The target is an HTH araC/xylS-type domain-containing protein from Peptoniphilaceae, possibly just one domain of it: MNIIKAFNDTIDYIETVLDDEIDEKKVTHLSGYSYSMFSRLFSILTEITLSEYLRSRRLTEAAISLRDTDEKL

The starting binder is a nanobody, numbered sequentially along its chain: DVQLVESGGGLVHPGGSLRLSCAASGRTAFLNVMGWFRQAPGKDREFVAAIRWRDGGTYYADSVQGRFTISRDNDKNSVYLQMNSLKPEDTAVYYCAAAFFALDPSDEDVYVYWGRGTQVTVSS

Predicted structure:
Amino acid sequence: MNIIKAFNDTIDYIETVLDDEIDEKKVTHLSGYSYSMFSRLFSILTEITLSEYLRSRRLTEAAISLRDTDEKL
Amino acid sequence: DVQLVESGGGLVHPGGSLRLSCAASGRTAFLNVMGWFRQAPGKDREFVAAIRWRDGGTYYADSVQGRFTISRDNDKNSVYLQMNSLKPEDTAVYYCAAAFFALDPSDEDVYVYWGRGTQVTVSS
């Protein structure tokens, strides 16, 4: 298994469900790691926690949606 | 999802220049590596150049080193490939690709997103 490919595939999945609940079994399937171990791997590779990443991404997507709506008025 | 759209391809004489652009749209905030690959008819796809967002590091295939320059626009999620001193052997479809992380930016297997490609033809 190419660990870096698996990491990238798992992040791609997570990005598709930002507004929803993450399926931990799918994370395990894609990454080969339990969800807790994937979260630790994420921190090692990216230097931020998965929780910090998710919070920031969700806030950014919400802010973009509000701005786009206002600009069309 | 992430979409990558290449532009700037075309027909150019040997010794000429072209500038390719790749615009990334969608959920792009975590992409940390973007690069260019190319495929000539009947040949395997090969690495051309890549840039890493975190440190701005650039990587080039030996065949393009000194002739091609990869760059980025931090405000637009875009990468550019300036191609100078073009040769007939540079003729190929050029693909933009992106990944969340790469130890070896030349390893095409780690790239998750790919553009449809833009044709570059170098001919007299």

The structures, and every gain or loss in binding, are computed rather than measured.

Does p.Ala102Leu + p.Tyr113Arg improve complementarity with the target? In the binder's CDR3 loop, Ala102 grazes target Ile4, while Tyr113 packs against and hydrogen-bonds to target Asp12. No, predicted binding worsens, and the starting design remains the baseline. No reliable pose emerges. Arginine could pair with aspartate, but may be a poor substitute for the ring's packing.

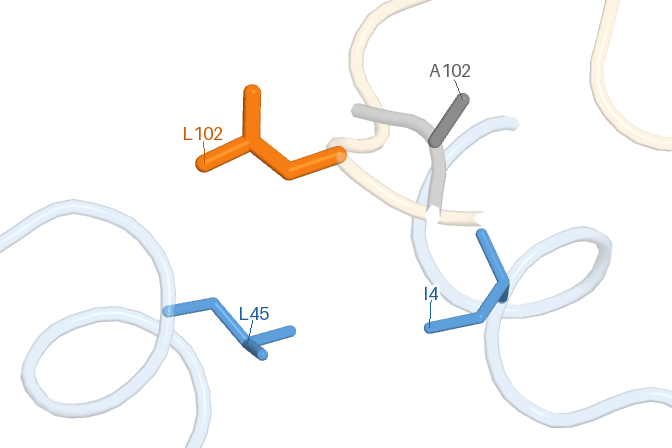
p.Ala102Leu, overlaid on the baseline pose near target Ile4 and Leu45, with the old side chain gray, the new orange and target residues blue. Throughout, dashed lines are the polar contacts of just the one model drawn; the text follows the consensus of the predictions, so the two can differ.

What happens to binding with p.Ala99Pro + p.Asp107Leu? These CDR3 residues only brush the target, at Asn8 and Asn2 respectively. Predicted binding decreases sharply, and the binder's placement becomes uncertain. Such light contacts explain little, though proline may distort the loop.

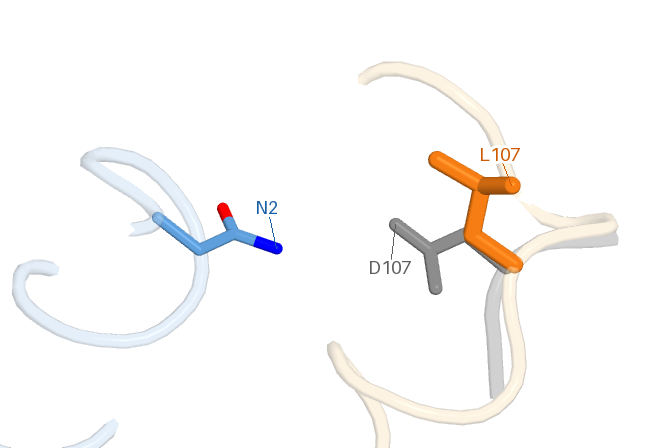
p.Asp107Leu, overlaid on the baseline pose beside target Asn2.

Does p.Arg27His + p.Phe100Asn make this a weaker binder? Arg27, in CDR1, hydrogen-bonds to the backbone of target Glu15, close to the like charge of target Arg57. Phe100, in CDR3, rests on target Ile11 and makes a backbone hydrogen bond to Asn8. Yes, it is predicted to be far weaker, with no dependable pose. A small amide probably covers isoleucine poorly, and histidine lacks arginine's reach.

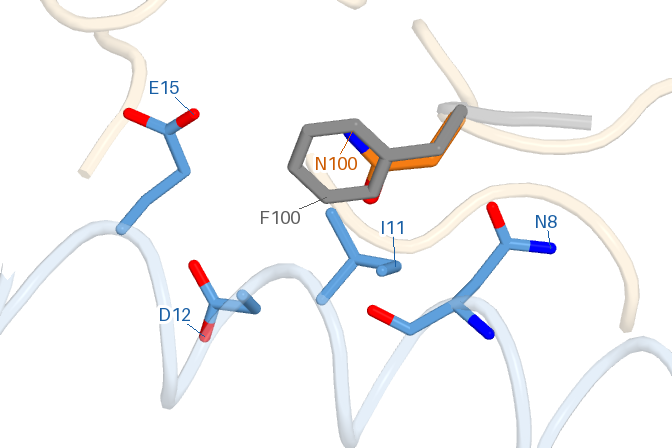
p.Phe100Asn, overlaid on the baseline pose near target Asn8, Ile11, Asp12 and Glu15.

Is p.Arg54Gln + p.Asp109Glu a help, a hindrance or neither? Arg54, in CDR2, forms a salt bridge with target Glu47, and Asp109, in CDR3, skims target Asn2 and Lys5. A help, by prediction, and this mutant becomes the baseline. Gln54 makes no lasting contact, but Glu109 hydrogen-bonds to target Asn2, plausibly because it is one carbon longer than aspartate. The salt bridge appears dispensable.

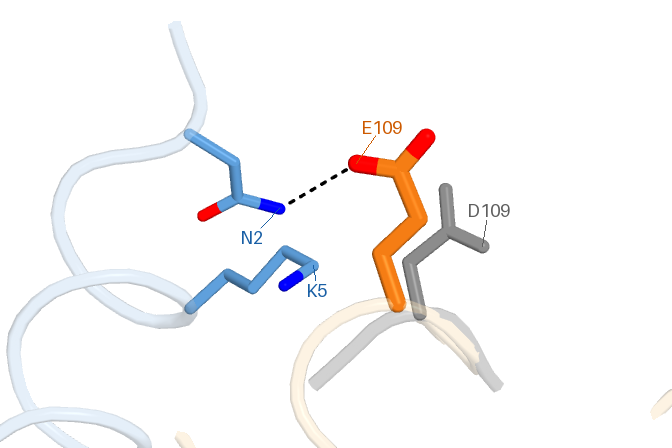
p.Asp109Glu with target Asn2 and Lys5.

Does p.Asp107Glu + p.Tyr113Ser improve recognition of the target? In this baseline Asp107 hydrogen-bonds to target Asn2, and Tyr113 still holds target Asp12. No, predicted recognition worsens. Neither new residue keeps a stable contact, and although binder Glu109 gains packing on target Lys5, binder Val110 loses its backbone hydrogen bond to target Asn8. Serine is probably too short, while glutamate may overshoot where aspartate fits.

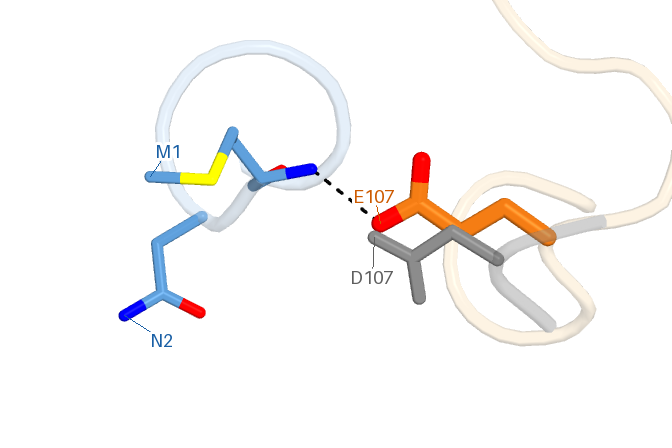
p.Asp107Glu with target Met1 and Asn2.

Is p.Phe100Arg + p.Phe101Ile a stronger binder, a weaker one or no change? Phe100 now lies against target Phe7, Ile11, Phe42, Thr46 and Tyr53, and Phe101 against Ile4, Phe7 and Leu45. Both make backbone hydrogen bonds to target Asn8. The prediction is a much weaker binder, without a trustworthy pose. Two rings leave a largely hydrophobic patch and a charge enters it, which is likely costly.

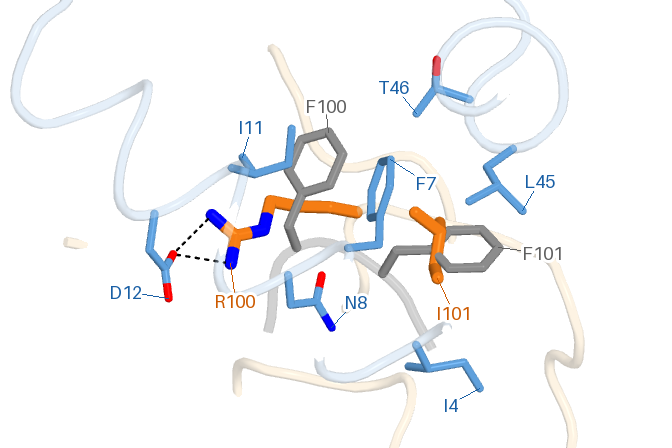
p.Phe100Arg + p.Phe101Ile with target Ile4, Phe7, Asn8, Ile11, Leu45 and Thr46.

Is the fit improved by p.Ala99Lys + p.Phe100Trp + p.Phe101Leu + p.Val110Phe? Ala99 grazes target Asn8, and the phenylalanines cover the hydrophobic patch. Val110 packs on target Ile4 while its backbone bonds to Asn8. No, computed binding worsens greatly, and no arrangement is convincing. Three side chains grow, so crowding is plausible, with hydrophobic character alone not enough.

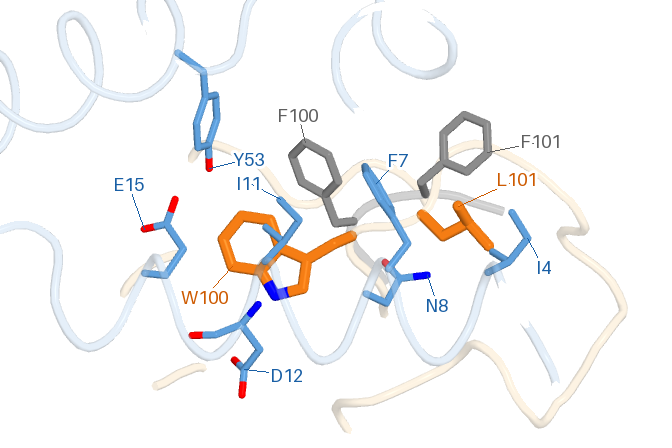
p.Phe100Trp + p.Phe101Leu, overlaid on the baseline pose near target Ile4, Phe7, Asn8, Ile11 and Tyr53.

How does binding respond to p.Ala99Asn + p.Phe101Leu + p.Ala102Gly + p.Val110Ser? Ala99 lightly touches target Asn8, and the other three all meet target Ile4, Ala102 only faintly. Binding is predicted to drop steeply, and the pose is unresolved. Trimming three side chains around Ile4 may leave too little nonpolar cover.

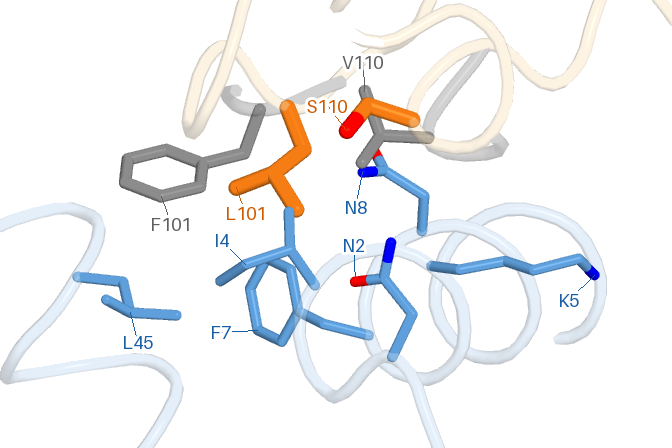
p.Phe101Leu + p.Val110Ser, overlaid on the baseline pose near target Ile4, Phe7, Asn8 and Leu45.

Does p.Phe101Trp + p.Val110Ala weaken the binder? Both original residues pack against target Ile4 and bond to Asn8 through their backbones. Yes, the modelled loss is large, and the binder finds no secure position. Changing both may disturb the packing around Ile4, but the effect can't be assigned to either.

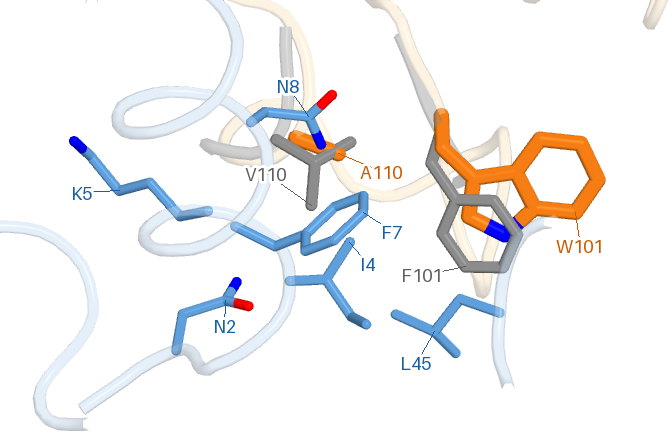
p.Phe101Trp + p.Val110Ala, overlaid on the baseline pose near target Ile4, Phe7, Asn8 and Leu45.

What is the verdict on p.Ala29Gly + p.Arg52Lys? Ala29, in CDR1, just reaches target Arg57, and Arg52, in CDR2, has no persistent target contact. It is a predicted help, and both mutations join the baseline. Neither new residue holds the target, but binder Phe30 gains packing on target Ile11. Glycine may let CDR1 settle differently, though the contacts don't establish that.

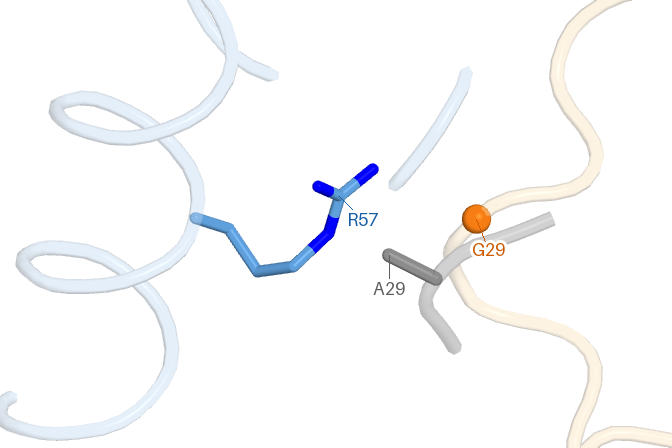
p.Ala29Gly beside target Arg57.

Does p.Phe100Arg + p.Leu103Arg confer better recognition? Phe100 sits in the target's hydrophobic patch, and Leu103, also in CDR3, leans on target Ile4. No, predicted recognition is far worse, with no credible pose. Both mutations put charge against nonpolar surfaces, which probably cannot repay the cost of stripping its water.

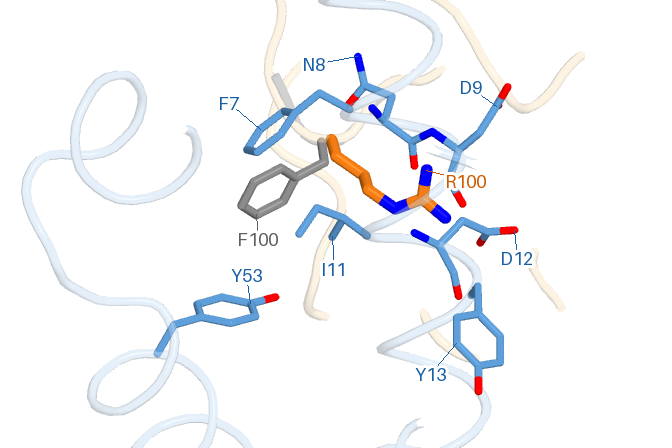
p.Phe100Arg, overlaid on the baseline pose near target Phe7, Asn8, Ile11, Asp12 and Tyr53.

Where does p.Phe30Ser + p.Phe100Arg belong: stronger, weaker or unchanged? Phe30, in CDR1, packs on target Ile11, Asp12 and Glu15, sharing Ile11 with Phe100. It is predicted to be much weaker, and its docking is uncertain. Target Ile11 loses two aromatic partners at once, a likely contributor.

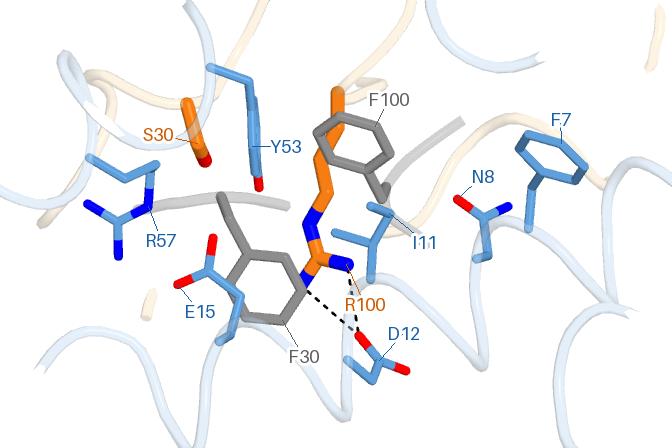
p.Phe100Arg + p.Phe30Ser with target Phe7, Ile11, Asp12, Glu15 and Tyr53.

Does p.Phe100Arg + p.Val112Leu make the surfaces more complementary? Phe100 covers the hydrophobic patch, and Val112, in CDR3, rests against target Asn8 and Asp12. No, modelled binding is far worse, and no pose can be trusted. With four different partner mutations giving the same result, Arg100 is the natural suspect.

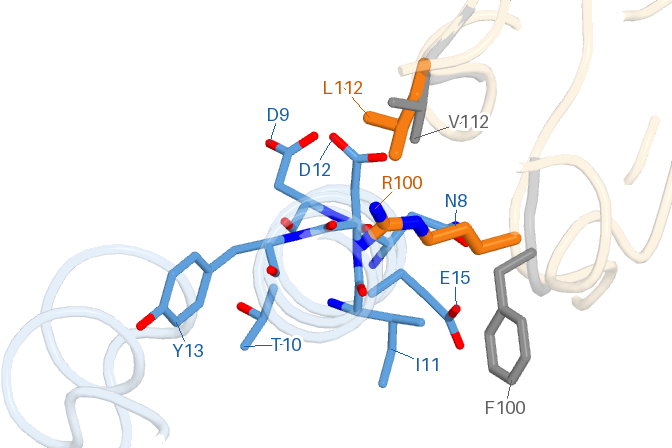
p.Phe100Arg + p.Val112Leu, overlaid on the baseline pose near target Asn8, Asp9, Ile11 and Asp12.

What does p.Phe100Gln + p.Leu103Arg do to binding? The original residues contact the target's hydrophobic patch and Ile4, respectively. Predicted binding falls heavily, again without a settled pose. Neutral glutamine offers no rescue, suggesting that the lost ring matters, though Arg103 could also be responsible.

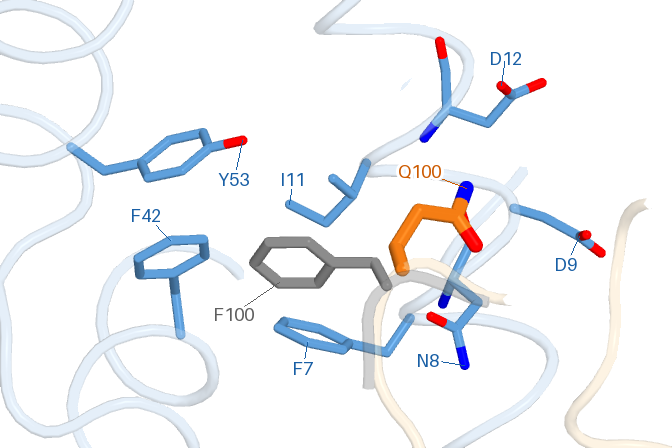
p.Phe100Gln, overlaid on the baseline pose near target Phe7, Ile11, Phe42 and Tyr53.

Does p.Phe30His + p.Phe101Trp + p.Leu103Ile + p.Val112Asn give a weaker binder? On the target, Phe30 touches Ile11, Asp12 and Glu15; Phe101 touches Ile4, Phe7 and Leu45; Leu103 meets Ile4; and Val112 meets Asn8 and Asp12. No, a stronger one is predicted, and all four carry forward.

Trp101 trades target Ile4 for Thr46, keeping Phe7, Leu45 and the backbone bond to Asn8. Ile103 still covers target Ile4, His30 retains only Glu15, and Asn112 hydrogen-bonds to Asp9 and Asp12. Elsewhere, binder Arg27 gains packing on target Glu61, and Phe100 loses its backbone bond. An amide plausibly suits two aspartates better than valine does, though no mutation is isolated. Tryptophan's earlier setback may have come from the accompanying Ala110 or the different background.

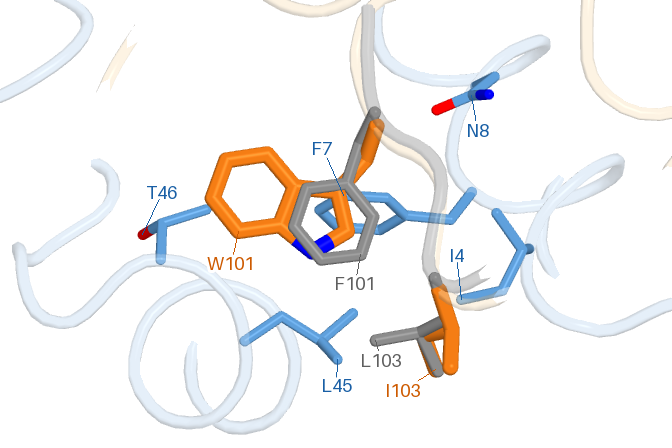
p.Phe101Trp + p.Leu103Ile with target Ile4, Phe7, Asn8, Leu45 and Thr46.

Does p.Ala99Phe + p.Phe100Leu + p.Asp107Ile + p.Asn112Ala help or hinder? Ala99 brushes target Asn8 and Phe100 occupies the patch, while Asp107 hydrogen-bonds to target Asn2, and Asn112 to Asp9 and Asp12. It is a major predicted hindrance, leaving the pose in doubt. Isoleucine and alanine side chains cannot make those bonds, and leucine may underfill the patch.

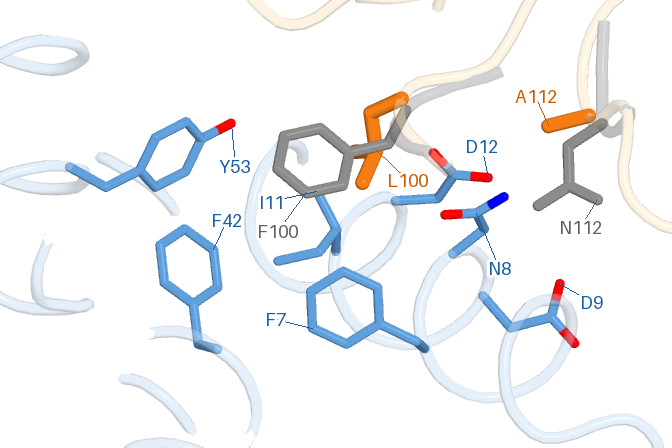
p.Phe100Leu + p.Asn112Ala, overlaid on the baseline pose near target Phe7, Asp9, Ile11, Asp12, Phe42 and Tyr53.

Is recognition improved by p.Phe100Val + p.Trp101Tyr + p.Asp107Ser + p.Asn112Gln? The two rings share target Phe7 and Thr46, while Asp107 and Asn112 bond to target Asn2 and the aspartates, respectively. No, predicted recognition deteriorates badly, with no clear binding mode. Valine probably leaves a gap, and the polar replacements may have the wrong reach.

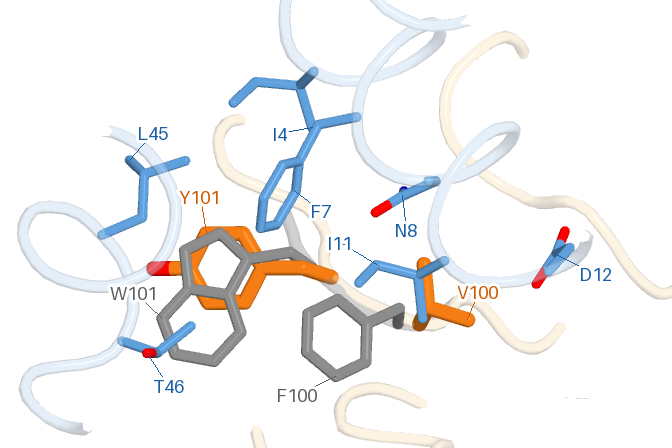
p.Trp101Tyr + p.Phe100Val, overlaid on the baseline pose near target Phe7, Ile11, Leu45 and Thr46.

Which bin takes p.Arg27Lys + p.Phe100Trp + p.Glu109Tyr + p.Val110Asn: stronger, weaker or no change? Arg27 contacts target Glu15 and Glu61, Phe100 the patch, Glu109 target Asn2 and Lys5, and Val110 target Ile4 and Asn8. Far weaker, by prediction, and the complex is poorly defined. Tryptophan may be too bulky here, and asparagine is an unlikely partner for Ile4.

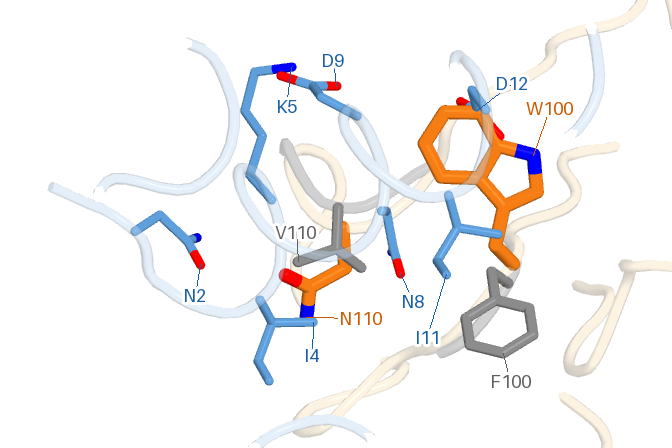
p.Phe100Trp + p.Val110Asn, overlaid on the baseline pose near target Ile4, Asn8, Ile11 and Asp12.

Does p.Gly29Asp + p.Phe100Leu + p.Trp101Arg + p.Glu109Asp improve the interface? Gly29 skims target Arg57, the two rings cover the patch, and Glu109 bonds to target Asn2 and packs on Lys5. No, computed binding worsens greatly, and no firm pose appears. Losing both rings is a likely cause, and the shorter Asp109 may also give up its hydrogen bond.

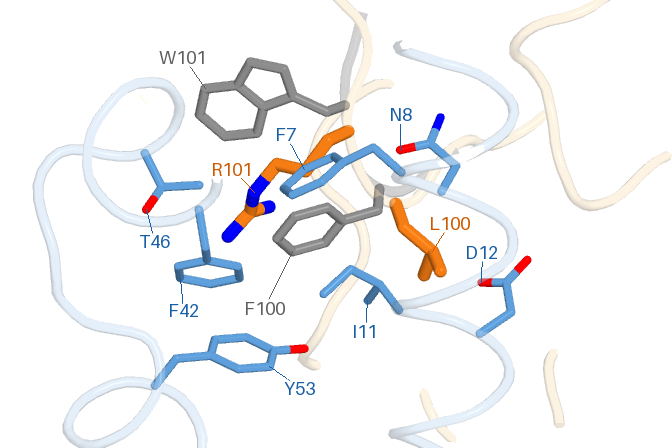
p.Phe100Leu + p.Trp101Arg, overlaid on the baseline pose near target Phe7, Ile11, Phe42, Thr46 and Tyr53.

The best design carries p.Ala29Gly + p.Phe30His + p.Arg52Lys + p.Arg54Gln + p.Phe101Trp + p.Leu103Ile + p.Asp109Glu + p.Val112Asn. It is predicted to bind far better than the start, with moderate confidence in its interface: DVQLVESGGGLVHPGGSLRLSCAASGRTGHLNVMGWFRQAPGKDREFVAAIKWQDGGTYYADSVQGRFTISRDNDKNSVYLQMNSLKPEDTAVYYCAAAFWAIDPSDEEVYNYWGRGTQVTVSS

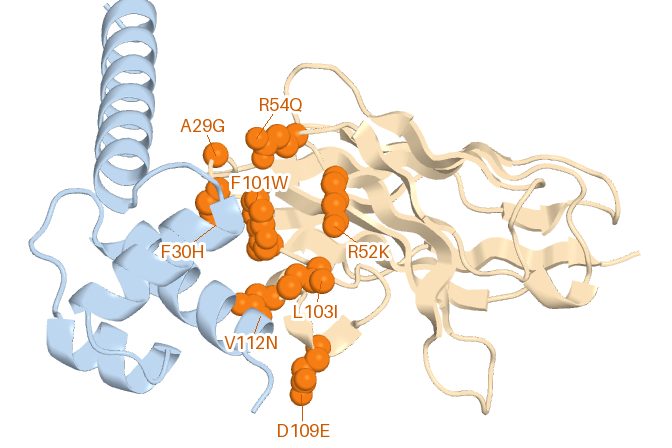
The whole final complex, with the target pale blue, the binder pale orange and side chains that differ from the start as orange spheres.

For this target, the predictions favor an aromatic pair in CDR3: binder Phe100 against target Phe7, Ile11, Phe42, Thr46 and Tyr53, and Trp101 (or phenylalanine) against Phe7 and Leu45. Branched hydrophobic residues at binder positions 103 and 110 cover target Ile4, and the backbones of 101 and 110 bond to target Asn8.

Around that core, they favor polar side chains of the right length: binder Asp107 and Glu109 for target Asn2, Asn112 for Asp9 and Asp12, and Tyr113 for Asp12. In CDR1, Arg27 and His30 meet target Glu15.

The predictions argue against replacing binder Phe100, Val110 or Tyr113, and against putting charge on the hydrophobic patch or Ile4. Every mutant that did so fared worse, but each carried other mutations too, so these preferences remain inferences.